# Shaping a nanobody against Cadherin-23

The nanobody covers a patch of β-strands and adjoining loops on a cadherin domain of human Cadherin-23. Isoleucines, prolines and aromatic rings lie on this surface alongside polar and charged residues.

Target sequence: HNQPYSVRIPENTPVGTPIFIVNATDPDLGAGGSVLYSFQPPSQFFAIDSARGIVTVIRELDYETTQAYQLTVNATDQDKTRPLSTLANLAIIITDVQDMDPIF

Starting nanobody: QVQLVESGGGLVQPGGSLRLSCAASGSSFGYLLMGWYRQAPGEQRESVASMFIFGYANYADSVKGRFTISRDNAKNTVALQMNSLKPEDTAVYYCHAISFRGKLLDDYWGQGTQVTVSS

A model of the two together, with the target as the first chain:
């Protein structure tokens, strides 16, 4: 009975910004273990660090183009004779950032 | 260098409440994760609650519905409101933060504050 994880980030979040750590949010995804993380399929806008599960923005976001991303995290346990994989869903919701004209 | 300064621990009767607070100071672009761990004597340190920079919060099952984590990102503070305290909550509580500076992520820990729930 999977609960999708959902994070909300502003569209102006800079490239290179870490936004989430997968193993800190779900002990079943290998908190404190020898687990390798990946997105399946890979994302063009977010990367996940294989060792720590750190999710980072890798491409500029645009609310008008895409308001949400649905990502599948693969967590593979490398300590067993046959590696076991767990899949988890991560939704990333982009929030609109309004430009304000300067008040002069 | 980041420093975490905790406050709010103490002695309280069962059923009582405490509020822990932790302030982060030092040079950093931000704090991806701030939260609380606890350790009782003879036990492993365990996560209690944590909150990501954009508001996603996690709680240990044993504290859900009783503890509430909150953050003030402008002040780089995290707080833990602990209600309906039980003797099993007795522990040293540690503030934990993961800071970021570009791609560099570093973990920081506070010195700990004692919480004792006892009649």
């Amino acid at each position: 009975h999977n609960q999708p994880y959902s994070v909300r980030i502003p569209e102006n979040t800079p490239v290179g910004t870490p936004i989430f750590i997968v193993n800190a949010t779900d002990p079943d995804l290998g908190a404190g273990g020898s687990v390798l993380y990946s997105f399946q399929p890979p994302s063009q806008f977010f990367a996940i660090d294989s060792a720590r599960g750190i999710v980072t923005v890798i491409r500029e976001l645009d609310y008008e183009t895409t308001q949400a991303y649905q990502l599948t995290v693969n967590a593979t346990d490398q300590d067993k004779t046959r590696p076991l994989s767990t899949l988890a869903n991560l939704a990333i919701i982009i929030t609109d950032v309004q430009d304000m004209d300067p008040i002069f | 260098q980041v420093q975490l300064v905790e406050s709010g621990g103490g002695l309280v009767q069962p059923g009582g409440s405490l509020r822990l607070s932790c302030a982060a100071s030092g040079s950093s672009f931000g704090y991806l994760l701030m939260g609380w761990y606890r350790q009782a004597p003879g036990e492993q340190r365990e996560s209690v609650a944590s909150m990501f920079i954009f508001g996603y919060a996690n709680y240990a099952d044993s504290v859900k519905g009783r503890f509430t984590i909150s953050r003030d990102n402008a002040k780089n503070t995290v707080a833990l409101q602990m209600n309906s305290l039980k003797p099993e909550d007795t522990a040293v509580y540690y503030c934990h933060a993961i800071s970021f500076r570009g791609k560099l992520l570093d973990d920081y820990w506070g010195q700990g504050t004692q919480v004792t729930v006892s009649s």

Numbering runs sequentially along each chain, without an antibody scheme. All structures and outcomes here are computed predictions, and none has been checked by experiment.

At the start, binder L32 in CDR1 rests on target P18, I19 and I21. In CDR2, F52 meets target F20 and I21, F54 meets target I9, P10 and I19, Y56 lies across target Y5, S6, V7 and F20, and N58 touches target T25. In CDR3, F100 sits on target P18 and L105 on target I54. Each trial mutates the best design so far and is compared with it.

## Trial 1: Y56→F/L105→E

The Y56→F/L105→E variant underperforms in silico. Phenylalanine removes the hydroxyl from the ring beside target Y5 and F20, while glutamate puts a charge where leucine meets hydrophobic target I54. The variant cannot be placed reliably, so the cause stays open and the starting design remains.

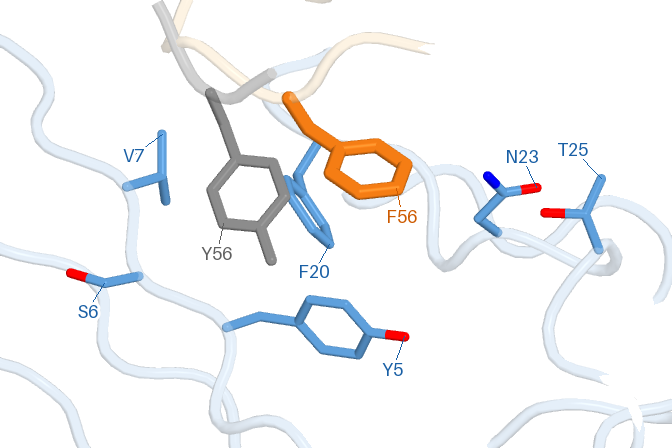
Binder Y56→F, with the old side chain gray, the new one orange and target residues, including Y5, S6, V7 and F20, blue. Each close-up shows one of several predicted models, with close polar atoms joined by dashes; the discussion ignores those that don't recur across predictions.

## Trial 2: Y56→W/I98→R

With Y56→W/I98→R, computed binding goes down. Tryptophan enlarges the ring against target Y5 and F20, and arginine replaces an isoleucine that grazes target I21. Bulk or charge may suit this nonpolar area poorly, but no dependable structure shows which. Neither mutation is kept.

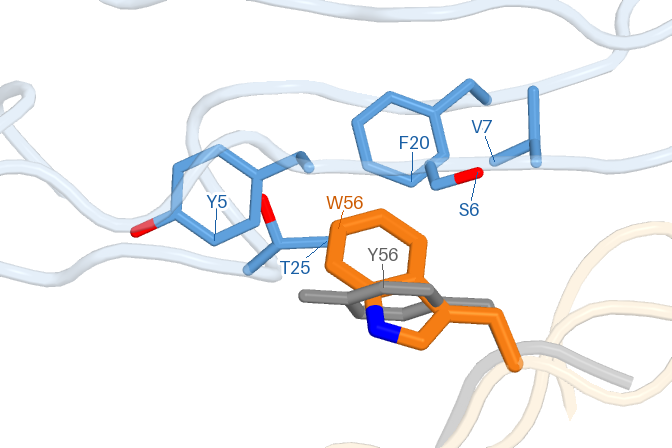
Binder Y56→W, overlaid on the earlier design's pose, near target Y5, S6, V7 and F20.

## Trial 3: F52→W/Y56→F

Combining F52→W/Y56→F lowers computed binding, and the pair is dropped. A larger ring at binder position 52 might crowd target F20 and I21, while position 56 again loses its hydroxyl. The new contacts are too uncertain to test either explanation.

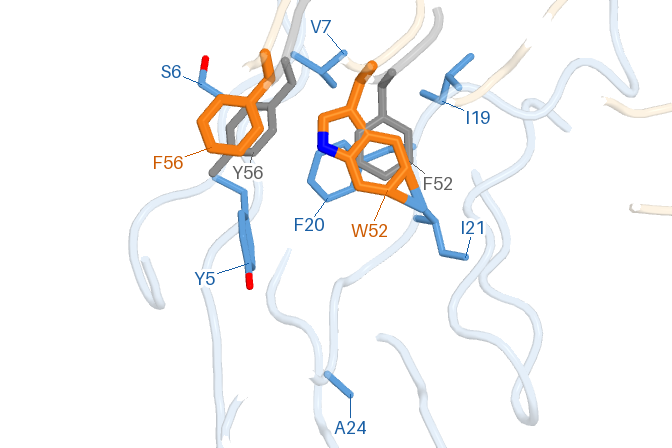
Binder F52→W/Y56→F beside target Y5, F20 and I21.

## Trial 4: F52→L/N58→K

The F52→L/N58→K design outperforms the start in silico. Binder L52 keeps the contact with target F20 and exchanges target I21 for T25, which lysine touches just as asparagine does. A smaller side chain may fit more easily at position 52, although lysine's long stem could also contribute. Both mutations carry forward.

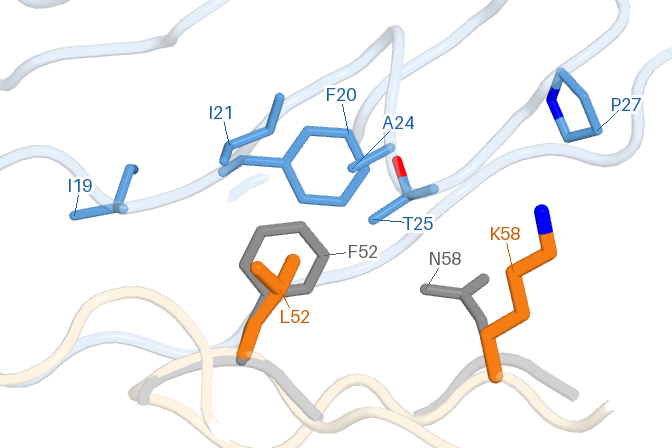
Binder F52→L/N58→K with target F20, I21 and T25.

## Trial 5: L52→Y/I53→S

After L52→Y/I53→S, computed binding falls sharply. Tyrosine restores a large ring where leucine meets target F20 and T25, and serine removes a hydrophobic group that brushes target P18 and I19. Crowding at position 52 would agree with the tryptophan trial, but there is no trustworthy pose to confirm it. The pair is discarded.

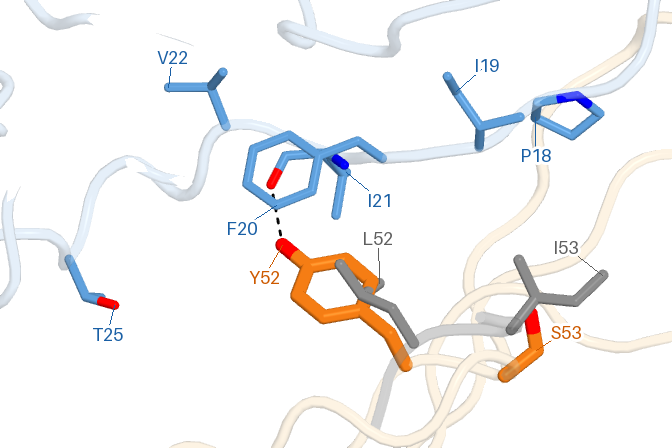
Binder L52→Y/I53→S near target P18, I19, F20 and T25.

## Trial 6: Y56→H/F100→Y

Y56→H/F100→Y leaves computed binding about level. Histidine holds target F20 and T25 but loses Y5, while binder Y100 adds target T17 to the existing P18 contact. Elsewhere, binder L52 gains target I21 and binder F54 loses target T13. These gains and losses may cancel, and the trial 4 design stays.

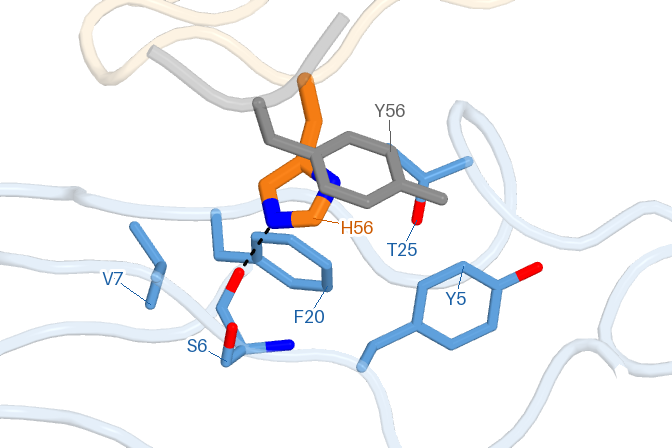
Binder Y56→H among target Y5, F20 and T25.

## Trial 7: Y56→W/F100→D

The Y56→W/F100→D variant underperforms by a wide margin in silico and is set aside. Tryptophan adds bulk near target Y5, F20 and T25, and aspartate replaces the ring on target P18. Aromatic faces pack well against proline, so losing one is plausibly costly, though the variant's placement is unresolved.

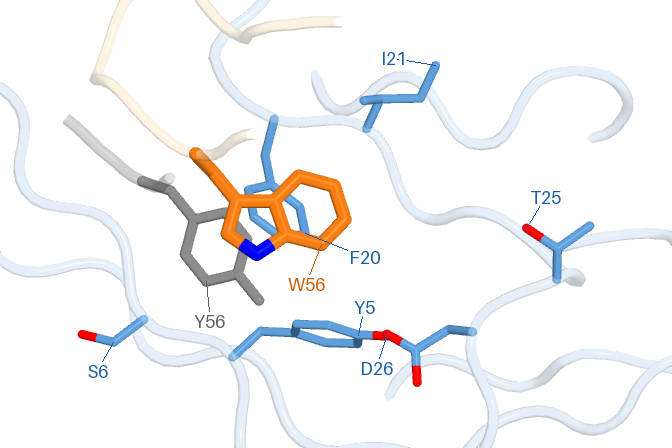
Binder Y56→W next to target Y5, S6, F20 and T25.

## Trial 8: F29→L/F54→Y

With F29→L/F54→Y, computed binding drops steeply, and neither mutation is retained. Binder F29 has no lasting target contact, whereas F54 nestles against target I9, P10, T13 and I19. Burying a hydroxyl there without a partner could be expensive. That is an inference, since no reliable pose emerges and F29 might support its own loop.

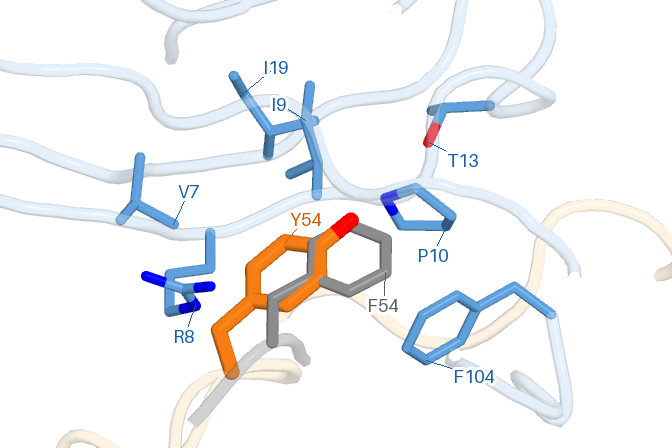
Binder F54→Y with target I9, P10, T13 and I19.

## Trial 9: F100→Q/G102→Q

F100→Q/G102→Q sends computed binding far down. Position 100 again loses the ring covering target P18. Binder G102 makes no consistent contact, but glycine permits backbone turns that glutamine may resist. With the new arrangement uncertain, either could matter, and both mutations are dropped.

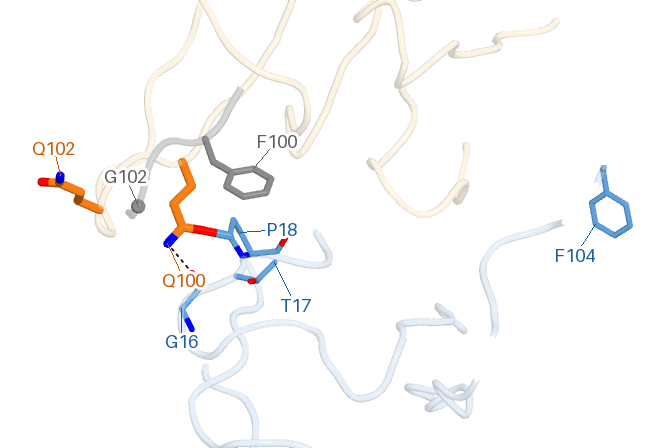
Binder F100→Q/G102→Q near target G16, T17 and P18.

## Trial 10: L32→I/D107→E

With L32→I/D107→E, computed binding goes up. Isoleucine touches the same target stretch as leucine, P18 through I21, and neither acid at binder position 107 has a steady target partner. The nanobody shifts, however: its F29, L52 and I53 gain target G16, I21 and I19 respectively, while its F54 loses target T13 and its K58 loosens from target T25.

Isoleucine branches closer to the backbone and may seat the loops differently, but the contacts do not single out either mutation. Both carry forward.

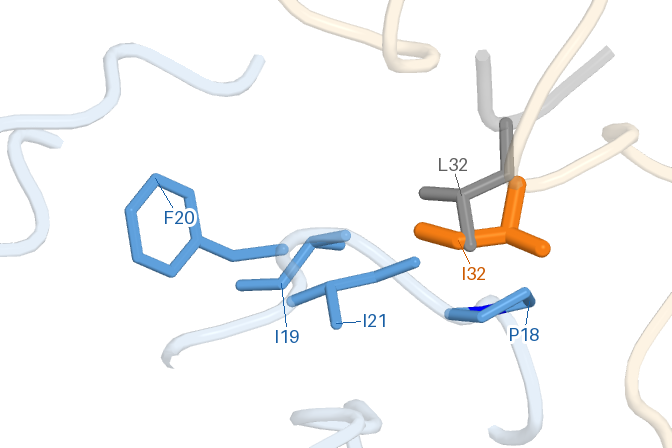
Binder L32→I against target P18, I19, F20 and I21.

## Trial 11: F54→Y/Y56→S

F54→Y/Y56→S greatly underperforms the best design so far in silico and is rejected. Before the change, binder Y56 packs against target S6, F20 and T25 and hydrogen-bonds to the S6 backbone. Serine keeps none of this, probably because it is too short. Binder Y54 retains target I9, P10 and I19 but loses V7. Binder I32 also loses target I21, and a new contact between binder F100 and target R52 evidently cannot compensate.

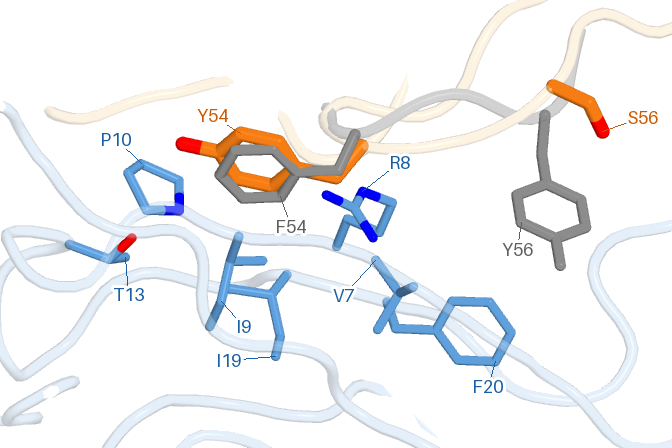
Binder F54→Y/Y56→S beside target V7, I9, P10, I19 and F20.

## Trial 12: Y56→V/L105→H

Y56→V/L105→H brings a large fall in computed binding. Valine's side chain cannot reproduce tyrosine's reach or its hydrogen bond to target S6, and histidine puts a polar ring where leucine now leans on target R52. The variant has no well-defined pose, so the trial 10 design remains.

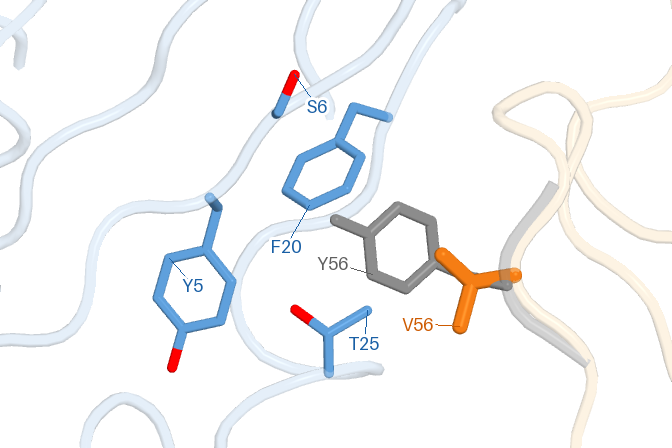
Binder Y56→V, superimposed on the earlier design's pose, with target Y5, S6, F20 and T25.

## Trial 13: L52→Q/F100→Y

The L52→Q/F100→Y design strongly outperforms the best design so far in silico. Glutamine preserves packing against target F20 and I21 and adds a hydrogen bond to the I21 backbone. Tyrosine keeps the ring on target P18 and I54 and turns simple contact with target D49 into a hydrogen bond.

The pose shifts as well. Binder Y56 gains target Y5 but loses its bond to target S6, and binder F29 and I53 release target G16 and I19. Both mutations add a polar partnership while retaining packing, which plausibly explains the gain, although their shares cannot be separated. Both carry forward.

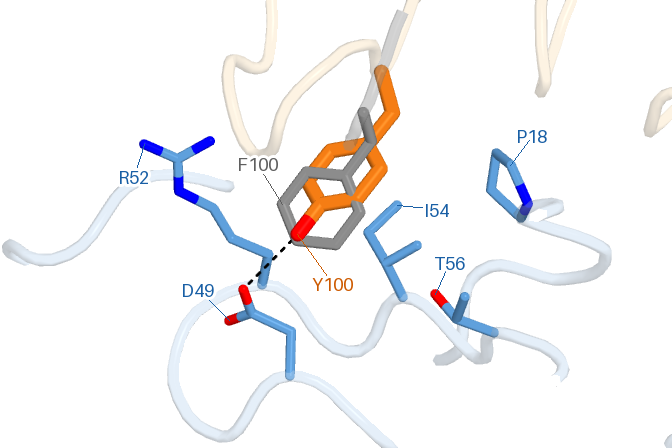
Binder F100→Y with target P18, D49, R52 and I54.

## Trial 14: K103→G/L105→D

Under K103→G/L105→D, computed binding declines. Position 103 only skims target R52 before and after, while aspartate gives up leucine's packing on that arginine. Binder D106 forms a salt bridge with target R52, but binder Y100 loses its hydrogen bond to target D49. A new charge pair apparently need not repay such losses, and the mutations are dropped.

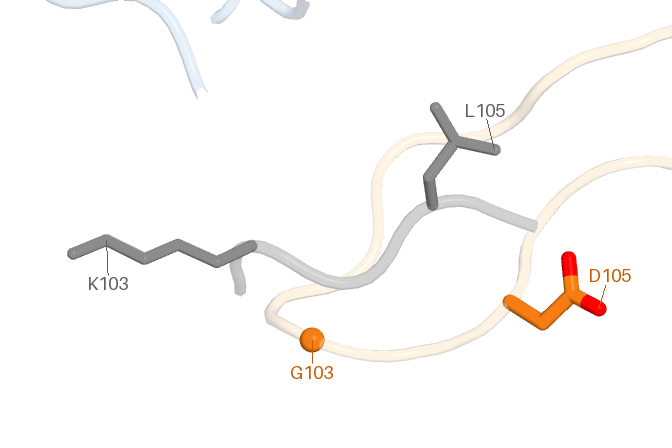
Binder K103→G/L105→D, with the old binder laid onto the new pose and no target residue near enough to draw.

## Trial 15: Y56→I/L105→G

The Y56→I/L105→G variant underperforms in silico and is not kept. Isoleucine holds target F20 and trades Y5 for S6 and V7, while glycine hardly reaches target R52 or I54. Binder I53 and I98 gain target I19 and I21 respectively, but binder Q52 loses its packing on I21. The bond from binder Y100 to target D49 disappears again, suggesting that L105 helps position CDR3.

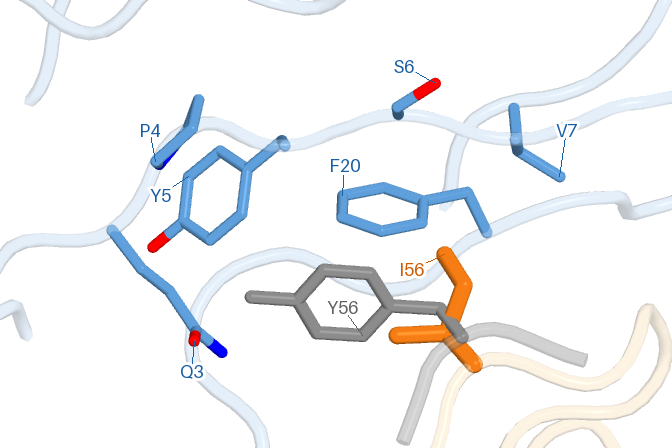
Binder Y56→I beside target Y5, S6, V7 and F20.

## Trial 16: I32→L/L105→E

With I32→L/L105→E, computed binding goes down markedly. Leucine returns where isoleucine spans target P18 through I21 and I54, and glutamate replaces the leucine on target R52. Although opposite charges can attract, no credible pose appears, so contacts cannot explain the size of the loss. The trial 13 design stays.

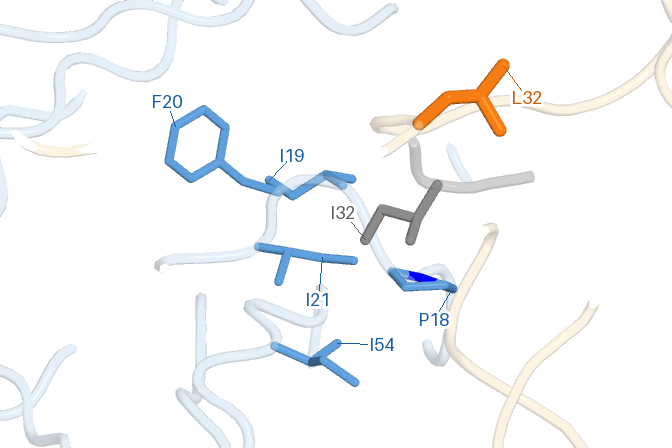
Binder I32→L among target P18, I19, F20, I21 and I54.

## Trial 17: Y56→L/K58→R

Y56→L/K58→R reduces computed binding. Leucine keeps target F20 but loses Y5, while arginine settles onto target T25, which lysine only grazes. As the pose moves, binder I53 gains target I19 and binder Y100 gains packing on target D49 and T56, but binder Q52 loses target F20. Thinner coverage of the target's aromatic rings may outweigh the additions, and the pair is discarded.

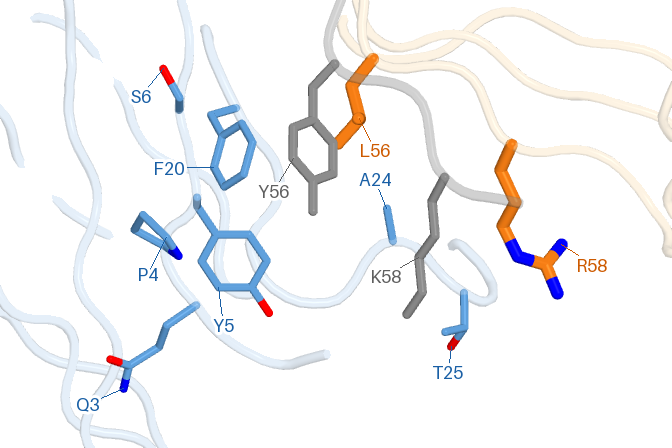
Binder Y56→L/K58→R near target Y5, F20 and T25.

## The resulting design: L32→I/F52→Q/N58→K/F100→Y/D107→E

The trial 13 design is the best overall. It far outperforms the start in silico, and its interface is predicted with moderate confidence.

Final nanobody: QVQLVESGGGLVQPGGSLRLSCAASGSSFGYILMGWYRQAPGEQRESVASMQIFGYAKYADSVKGRFTISRDNAKNTVALQMNSLKPEDTAVYYCHAISYRGKLLDEYWGQGTQVTVSS

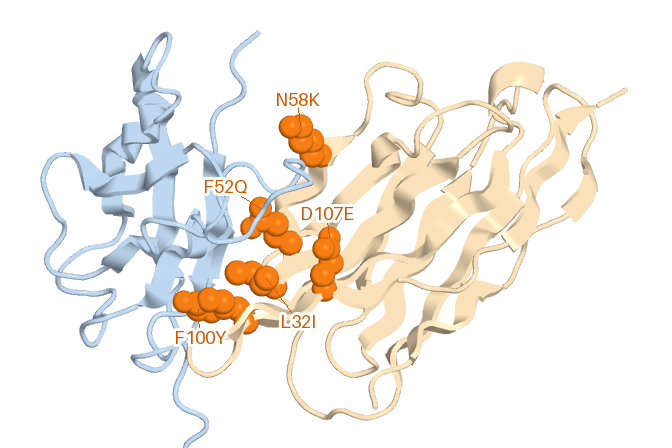
The whole final complex, with the target pale blue, the binder pale orange and side chains that differ from the start as orange spheres.

## What this target wants from a binder

The predictions favor hydrophobic coverage of target P18 through I21, supplemented by hydrogen bonds that preserve packing. Because every trial pairs mutations, preferences at single positions remain inferences.

At the centre, the favored binder has a branched isoleucine at position 32, with L33 alongside on target I21. Glutamine at position 52 both packs and reaches the target backbone. Tyrosine at position 100 offers a ring to target P18 and I54 and a hydroxyl to target D49.

Around these, the models favor phenylalanine at binder position 54 against target V7, I9 and I19, tyrosine at 56 against target Y5 and F20, and leucine at 105 against target R52. Histidine is the only replacement at 56 found in a variant that holds level.

The binder changes to avoid are those that accompany lower computed binding: tryptophan or tyrosine at 52, a hydroxyl on the ring at 54, the other replacements tried at 56, loss of the ring at 100, and acids, histidine or glycine at 105.